Minibinder substitutions against a bacterial ASCH domain-containing protein

The target is a bacterial ASCH domain-containing protein.

Target sequence: MYALNFYTDLYGDVLRNNRKTVTIRMGDKSDKYQTGMVVWVTIGPRFGRRQKLYSAILDRVEVKTIAELSPRDIERENPEFRTQDDVINVLSRIYGDLITPDHRVTVIYFSRIDE

Starting binder: SEEEKQKKIKEILDGIKYLKADYKEDIKIVKKIIARYARKIKALKKDGSKEAKKEAKKAERRRREFTVALKQLLASYQEDRAEQLEELRKARQ

Predicted starting complex, target first:
């Protein structure tokens, strides 16, 4: 059982209330994350102690460019985001690279499972 | 600073320790979830109504999904451990 980890406890509320139901990851991660997979949703540092929030199912996994992100994808990634530039800015900070709209991302749609 | 370096090293070492403890506990948790779905499926099949049959099919899919998740636990743990060990190596440089 794999995990989707989120780096900051600030997203704990939006994860628990189902306002964050998309995560956008750089590159093609479709060999690891596939539709129908069950995962942990965790919060915490990249490396170190993490907290499990709940289990989730991957409803949909898509590989597309940042330019192809829909407004709903962007909102579900972060309720405060409005445009693909918001996604580019956060990904640039995480990866430390120049990120452009034609870069490929993996969009992971997930929903909480009440076990 | 050396203090920041040692703090980072301790955080990574603690994380590796928690990964192992979590892996052992996750086996138990996922097995309990699978067993809970098995009991739910049995009860729904005994009911036999149209609604219960639909819910039984959904519960059967969920049980299979968690069974796959159980089989993935070792690989997931090994991947996370290897990644944290690499970060530990970098932090000690």
């Amino acid at each position: 059982m794999y995990a989707l980890n989120f780096y900051t406890d600030l997203y704990g509320d939006v994860l628990r209330n189902n306002r964050k139901t998309v995560t956008i990851r750089m590159g093609d991660k479709s060999d690891k994350y596939q539709t129908g997979m069950v995962v942990w949703v965790t919060i915490g540092p990249r490396f170190g102690r993490r907290q499990k929030l709940y289990s989730a199912i991957l409803d949909r996994v898509e590989v597309k460019t940042i330019a192809e992100l829909s407004p709903r994808d962007i909102e579900r990634e972060n309720p405060e985001f409005r445009t693909q530039d918001d996604v580019i800015n956060v990904l640039s900070r995480i990866y430390g690279d120049l990120i452009t709209p034609d870069h490929r991302v993996t969009v992971i749609y997930f929903s909480r499972i009440d076990e | 600073s050396e203090e920041e370096k040692q703090k980072k090293i301790k955080e990574i070492l603690d994380g590796i320790k928690y990964l192992k403890a979590d892996y052992k506990e996750d086996i138990k948790i996922v097995k309990k979830i699978i067993a809970r779905y098995a009991r739910k499926i049995k009860a729904l099949k005994k009911d036999g109504s149209k609604e219960a049959k639909k819910e039984a099919k959904k519960a059967e899919r969920r049980r299979r999904e968690f069974t796959v998740a159980l089989k993935q636990l070792l690989a997931s743990y090994q991947e996370d451990r290897a990644e944290q060990l690499e970060e530990l190596r970098k932090a000690r440089q």

All structures and outcomes here are computed rather than measured, with each substitution's effect inferred from the predicted interface.

1. Problem: The starting binder is the first template, the best design so far. Its Arg62 rests on target Ile113, and its Glu87 on target Phe47. Could Arg62Val + Glu87Leu give a tighter hold? Solution: No, a looser hold is predicted. No reliable pose emerges, so contacts cannot show which substitution is responsible.

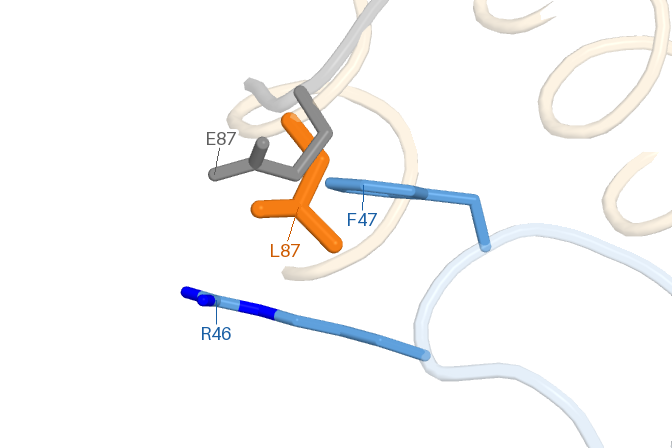
Glu87Leu near target Arg46 and Phe47, with the old side chain gray, the new one orange and target residues blue. The close-ups each come from a single predicted structure, whose polar contacts are dashed; the description keeps to bonds found in a majority of the models.

2. Problem: In binder helix 2, Ser76 hydrogen-bonds to the target's Met1 backbone, while Glu79 hydrogen-bonds to target Tyr2 and pairs with target Lys32. Estimate whether Ser76Asn + Glu79Arg improves, impairs or maintains binding. Solution: It likely impairs predicted binding greatly. The pose is uncertain, but arginine may repel that lysine, and asparagine may fit poorly in serine's place.

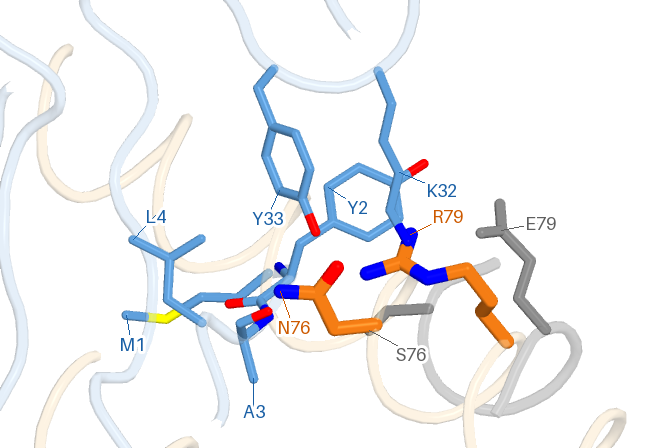
Ser76Asn + Glu79Arg, overlaid on the template's pose, near target Met1, Tyr2 and Lys32.

3. Problem: Binder Lys32 has no consistent partner, and binder Glu87 lies against target Phe47. In what direction, if any, would Lys32Ala + Glu87Arg move binding? Solution: Downward, by prediction. Without a dependable pose, the cause remains open.

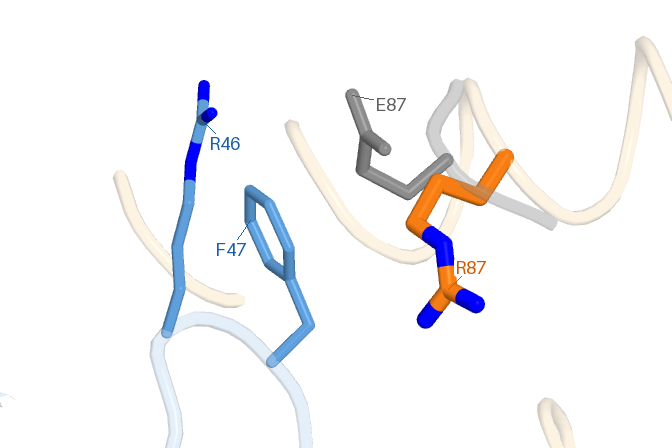
Glu87Arg, overlaid on the template's pose, near target Arg46 and Phe47.

4. Problem: Binder Ala69 sits against target Met1, their backbones hydrogen-bonded, and binder Gln72 contacts target Tyr2. Where does Ala69Val + Gln72Phe land relative to the template? Solution: Far below it in predicted binding. The binder cannot be placed confidently. Added bulk at either position may prevent a close approach.

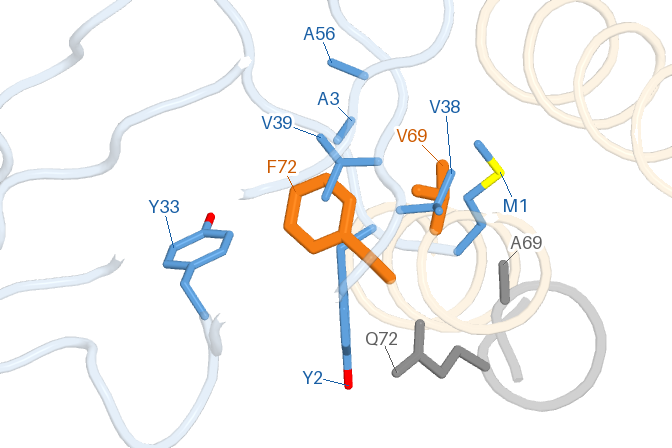
Ala69Val + Gln72Phe, overlaid on the template's pose, near target Met1, Tyr2 and Val38.

5. Problem: Ala75, in binder helix 2, only grazes target Tyr2. Would you expect Ala75Pro to destabilise the complex? Solution: No, the modelled complex is stabilised, and this design becomes the template. Proline also just grazes that tyrosine, so contacts do not explain the gain. It usually disrupts helices, but a local bend might suit this one.

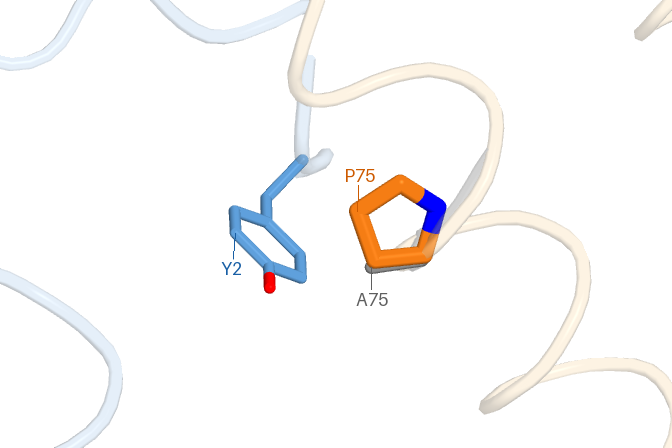
Ala75Pro beside target Tyr2.

6. Problem: Val30, in binder helix 1, brushes target Met1 and Trp40, while binder Glu87 meets target Phe47. Could Val30Leu + Glu87Val tighten the hold? Solution: No, the predicted hold is looser. Leucine settles against both target residues, valine keeps the Phe47 contact, and binder Tyr37 gains a hydrogen bond to the target's Asp114 backbone. These added contacts leave the decline unexplained.

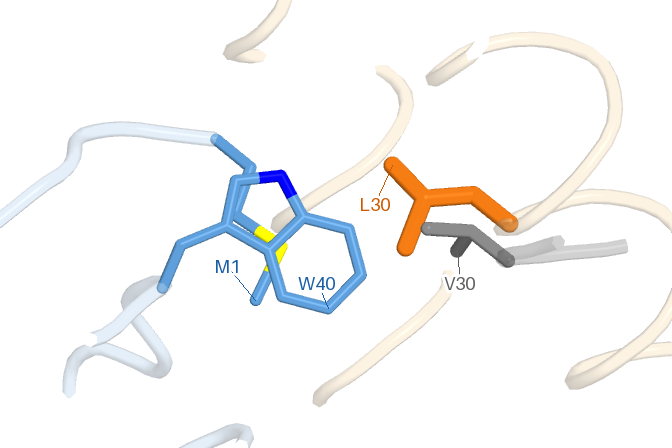
Val30Leu beside target Met1 and Trp40.

7. Problem: Binder Tyr18 leans on target Arg49, and binder Ala69 both touches target Met1 and bonds to its backbone. Estimate the effect of Tyr18Arg + Ala69Gln on binding. Solution: A large impairment is predicted, with no trustworthy pose. Two neighbouring arginines could repel, or glutamine could overfill alanine's space.

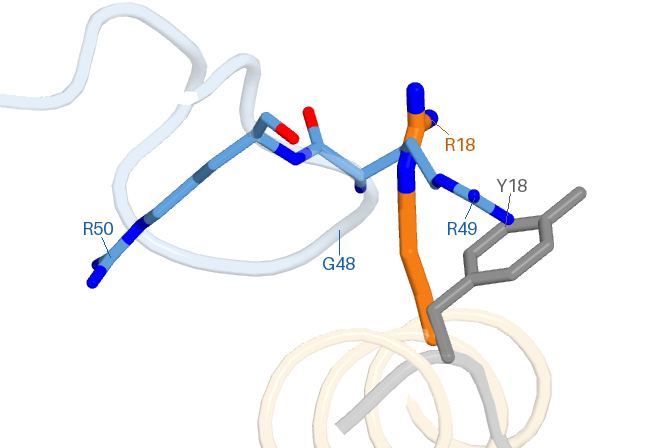
Tyr18Arg, overlaid on the template's pose, near target Gly48, Arg49 and Arg50.

8. Problem: Tyr37, in binder helix 1, rests on target Glu115. Which way, if any, would Tyr37Phe move binding? Solution: Predicted binding stays about level, and the template is unchanged. Phenylalanine only skims target Asp114 and Glu115, suggesting that the hydroxyl and the closer contact contribute little.

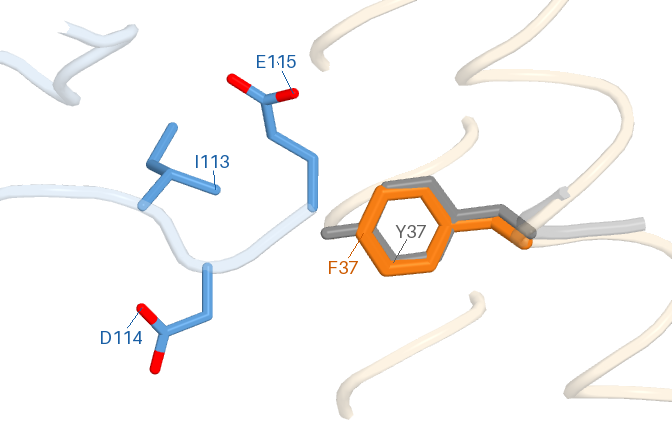
Tyr37Phe near target Ile113, Asp114 and Glu115.

9. Problem: Phe66, in binder helix 2, covers target Val38, Ser55 and Ile113. Where does Phe66Tyr land relative to the template? Solution: On par in the prediction, so it is not adopted. Tyrosine keeps the Val38 and Ile113 contacts and hydrogen-bonds to target Ser55 and Glu115. Those bonds may merely repay the cost of removing water from the hydroxyl.

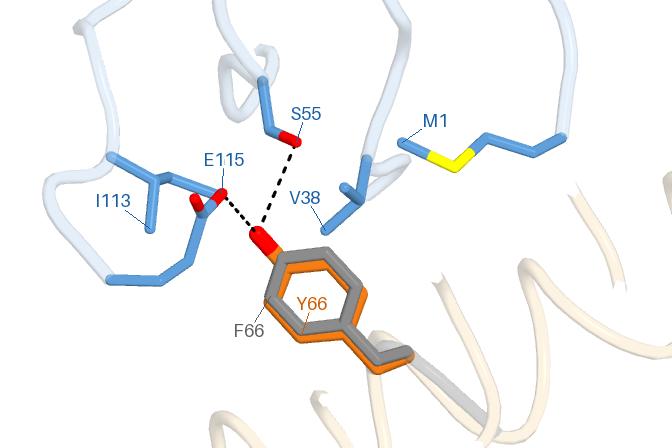
Phe66Tyr among target Val38, Ser55, Ile113 and Glu115.

10. Problem: Binder Ser76 hydrogen-bonds to the target's Met1 backbone and touches target Tyr2. Would you expect Ser76Glu to destabilise the complex? Solution: Yes, destabilisation is predicted. Glutamate touches both residues but loses the bond, and binder Gln72 leaves target Tyr2. A small hydroxyl probably suits this spot better than a long, charged side chain.

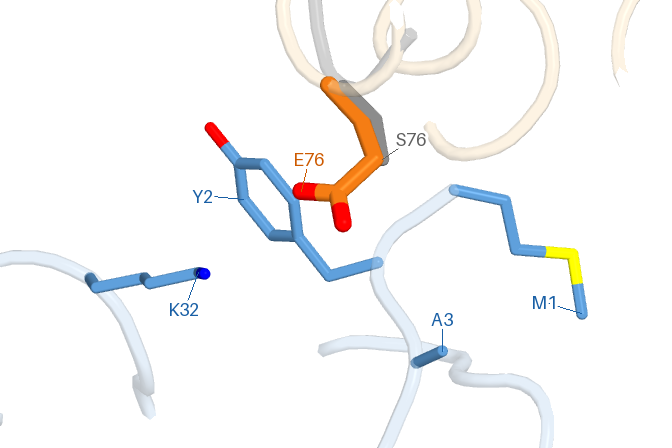
Ser76Glu near target Met1, Tyr2 and Lys32.

11. Problem: Binder Glu65 lightly touches target Gly36, Val38 and Ile57, and binder Glu87 rests on target Phe47. Could Glu65Gln + Glu87Arg give a tighter hold? Solution: Yes, a tighter hold is predicted, and both join the template. Gln65 settles on target Ile57, Arg87 keeps the Phe47 contact, and binder Glu79 trades its hydrogen bond to target Tyr2 for a salt bridge with target Lys32. A neutral amide may suit the nonpolar patch. Glu87Arg also appeared in design 3, but neither design isolates it.

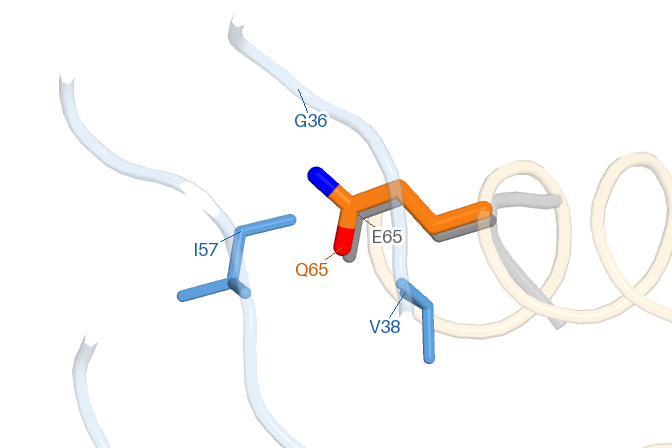
Glu65Gln near target Gly36, Val38 and Ile57.

12. Problem: Gly15, in binder helix 1, makes no lasting contact, while Leu73, in helix 2, lies against target Met1. Estimate whether Gly15Tyr + Leu73Ser improves, impairs or maintains binding. Solution: It likely improves predicted binding, and both are carried forward. Tyr15 lies on target Phe47 and Gly48. Binder Ser73 and Asp26 gain hydrogen bonds to the target's Met1 backbone, as binder Ala69 and Gln72 lose theirs. The new ring contact, the rearranged bonds or both may account for the gain.

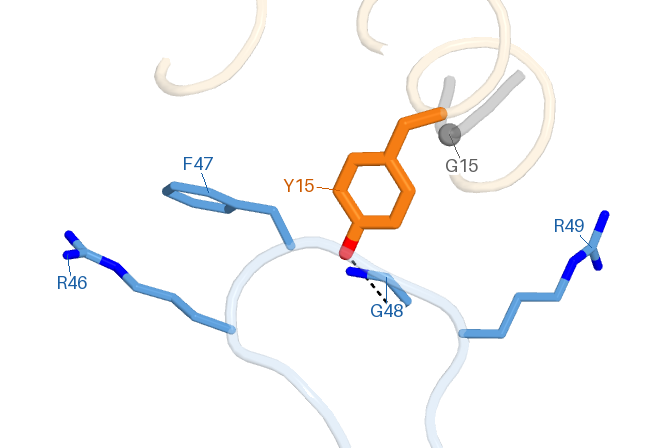
Gly15Tyr beside target Phe47, Gly48 and Arg49.

13. Problem: Binder Ile33 contacts target Glu115, and binder Ala69 fits against target Met1 and Val38. In what direction, if any, would Ile33Lys + Ala69Met move binding? Solution: Sharply downward, by prediction. Lysine keeps the Glu115 contact and methionine also reaches target Val39 and Trp40, but binder Asp26 and Ser73 lose their bonds to target Met1. Methionine may act as a wedge, although lysine could share the blame.

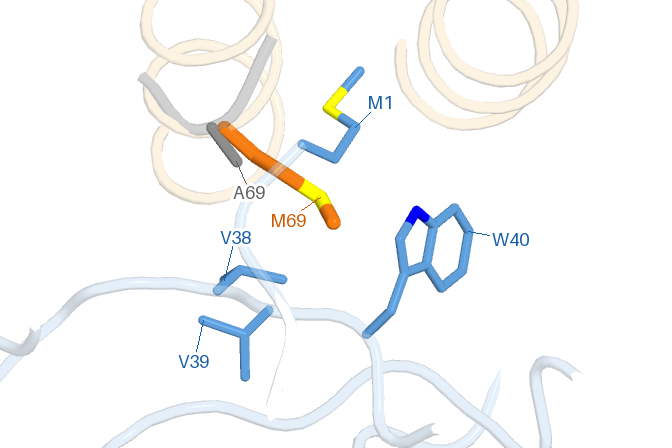
Ala69Met among target Met1, Val38, Val39 and Trp40.

14. Problem: Arg36, in binder helix 1, just reaches target Glu115. Where does Arg36Ser land relative to the template? Solution: About on par in predicted binding, so the template stays. Serine has no consistent partner, and binder Ile33 also leaves target Glu115, suggesting that this edge matters little.

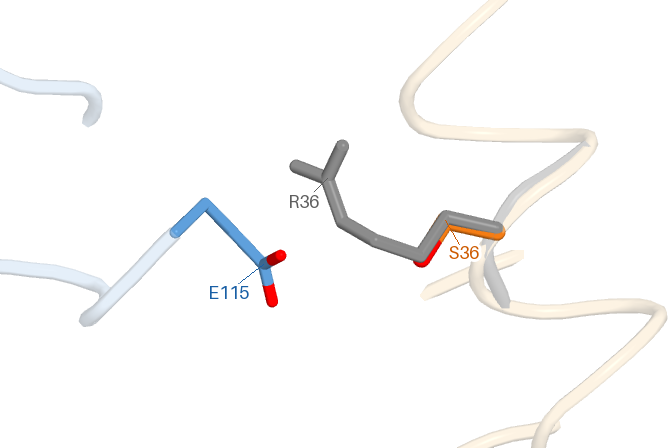
Arg36Ser near target Glu115.

15. Problem: Binder Asp26 hydrogen-bonds to the target's Trp40 and Met1 backbone, and binder Pro75 grazes target Tyr2. Would you expect Asp26Glu + Pro75Ile to destabilise the complex? Solution: Yes, the modelled complex is less stable. Glutamate keeps both bonds and leans on the tryptophan, and isoleucine still grazes target Tyr2, but binder Gln72 and Glu79 stop packing against that ring. Either the longer acid or the loss of proline may shift helix 2.

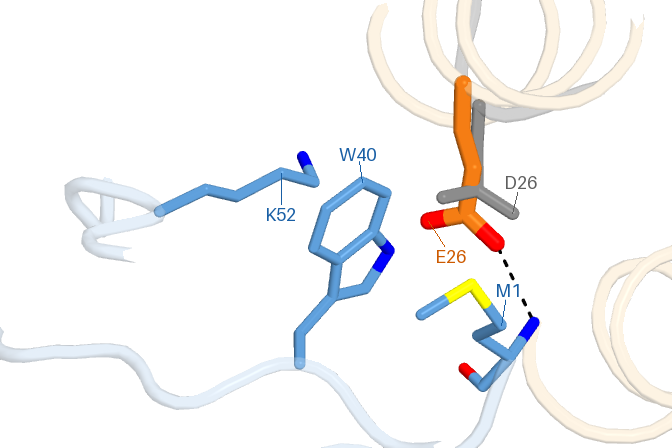
Asp26Glu near target Met1, Trp40 and Lys52.

16. Problem: Binder Tyr15 lies on target Phe47 and Gly48, and binder Pro75 brushes target Tyr2. Could Tyr15Ser + Pro75Tyr tighten the hold? Solution: No, a looser hold is expected. Serine scarcely reaches target Gly48, and Tyr75 touches no more than proline does. Losing the ring contact, the proline or both is the probable cost.

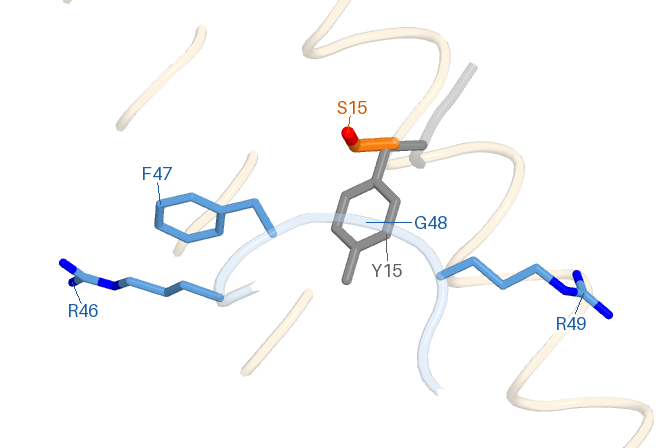
Tyr15Ser beside target Phe47 and Gly48.

17. Problem: Binder Phe66 now contacts target Met1, Val38, Ser55 and Ile113. Estimate the effect of Phe66Met on binding. Solution: It likely impairs predicted binding. Methionine keeps only target Val38, which binder Ala69 no longer rests on. A flexible chain apparently cannot cover this patch as a broad ring does.

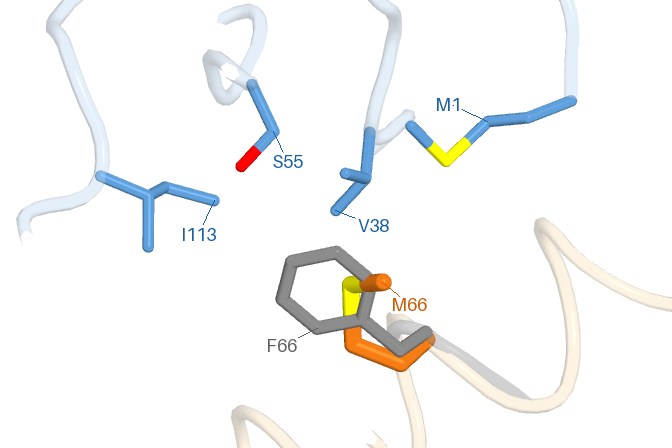
Phe66Met among target Met1, Val38, Ser55 and Ile113.

The best overall is design 12, which carries Gly15Tyr + Glu65Gln + Leu73Ser + Ala75Pro + Glu87Arg. Its interface is confidently modelled, and its predicted binding ranks far above the starting binder's.

Final binder: SEEEKQKKIKEILDYIKYLKADYKEDIKIVKKIIARYARKIKALKKDGSKEAKKEAKKAERRRRQFTVALKQSLPSYQEDRAEQLERLRKARQ

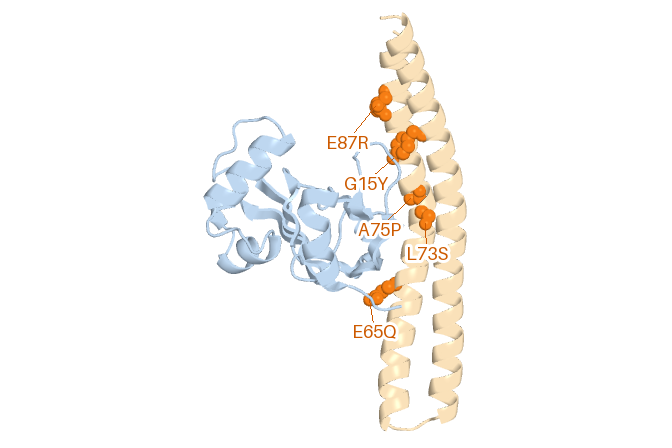
The final complex, with the target pale blue, the binder pale orange and side chains that differ from the start as orange spheres.

The predictions favor a binder that fits closely around the target's first two residues. Short polar side chains, binder Asp26, Ser73 and Ser76, hydrogen-bond to the target's Met1 backbone, while binder Gln72 and Glu79 meet target Tyr2. Proline is favored at binder position 75 despite making little contact. Position 66 prefers an aromatic ring, phenylalanine or tyrosine, over target Val38 and Ile113. Binder Tyr15 and Arg87 against target Phe47, and a neutral Gln65, belong to the best combination, although each, like Ser73, arrived with a second substitution.

The predictions disfavor glutamate at binder position 76 and methionine at 66. They also suggest keeping Ala69 small, since every design that enlarges it falls far, though always alongside another substitution. Changes facing target Glu115 alone make little difference, and extra contacts do not guarantee better predicted binding.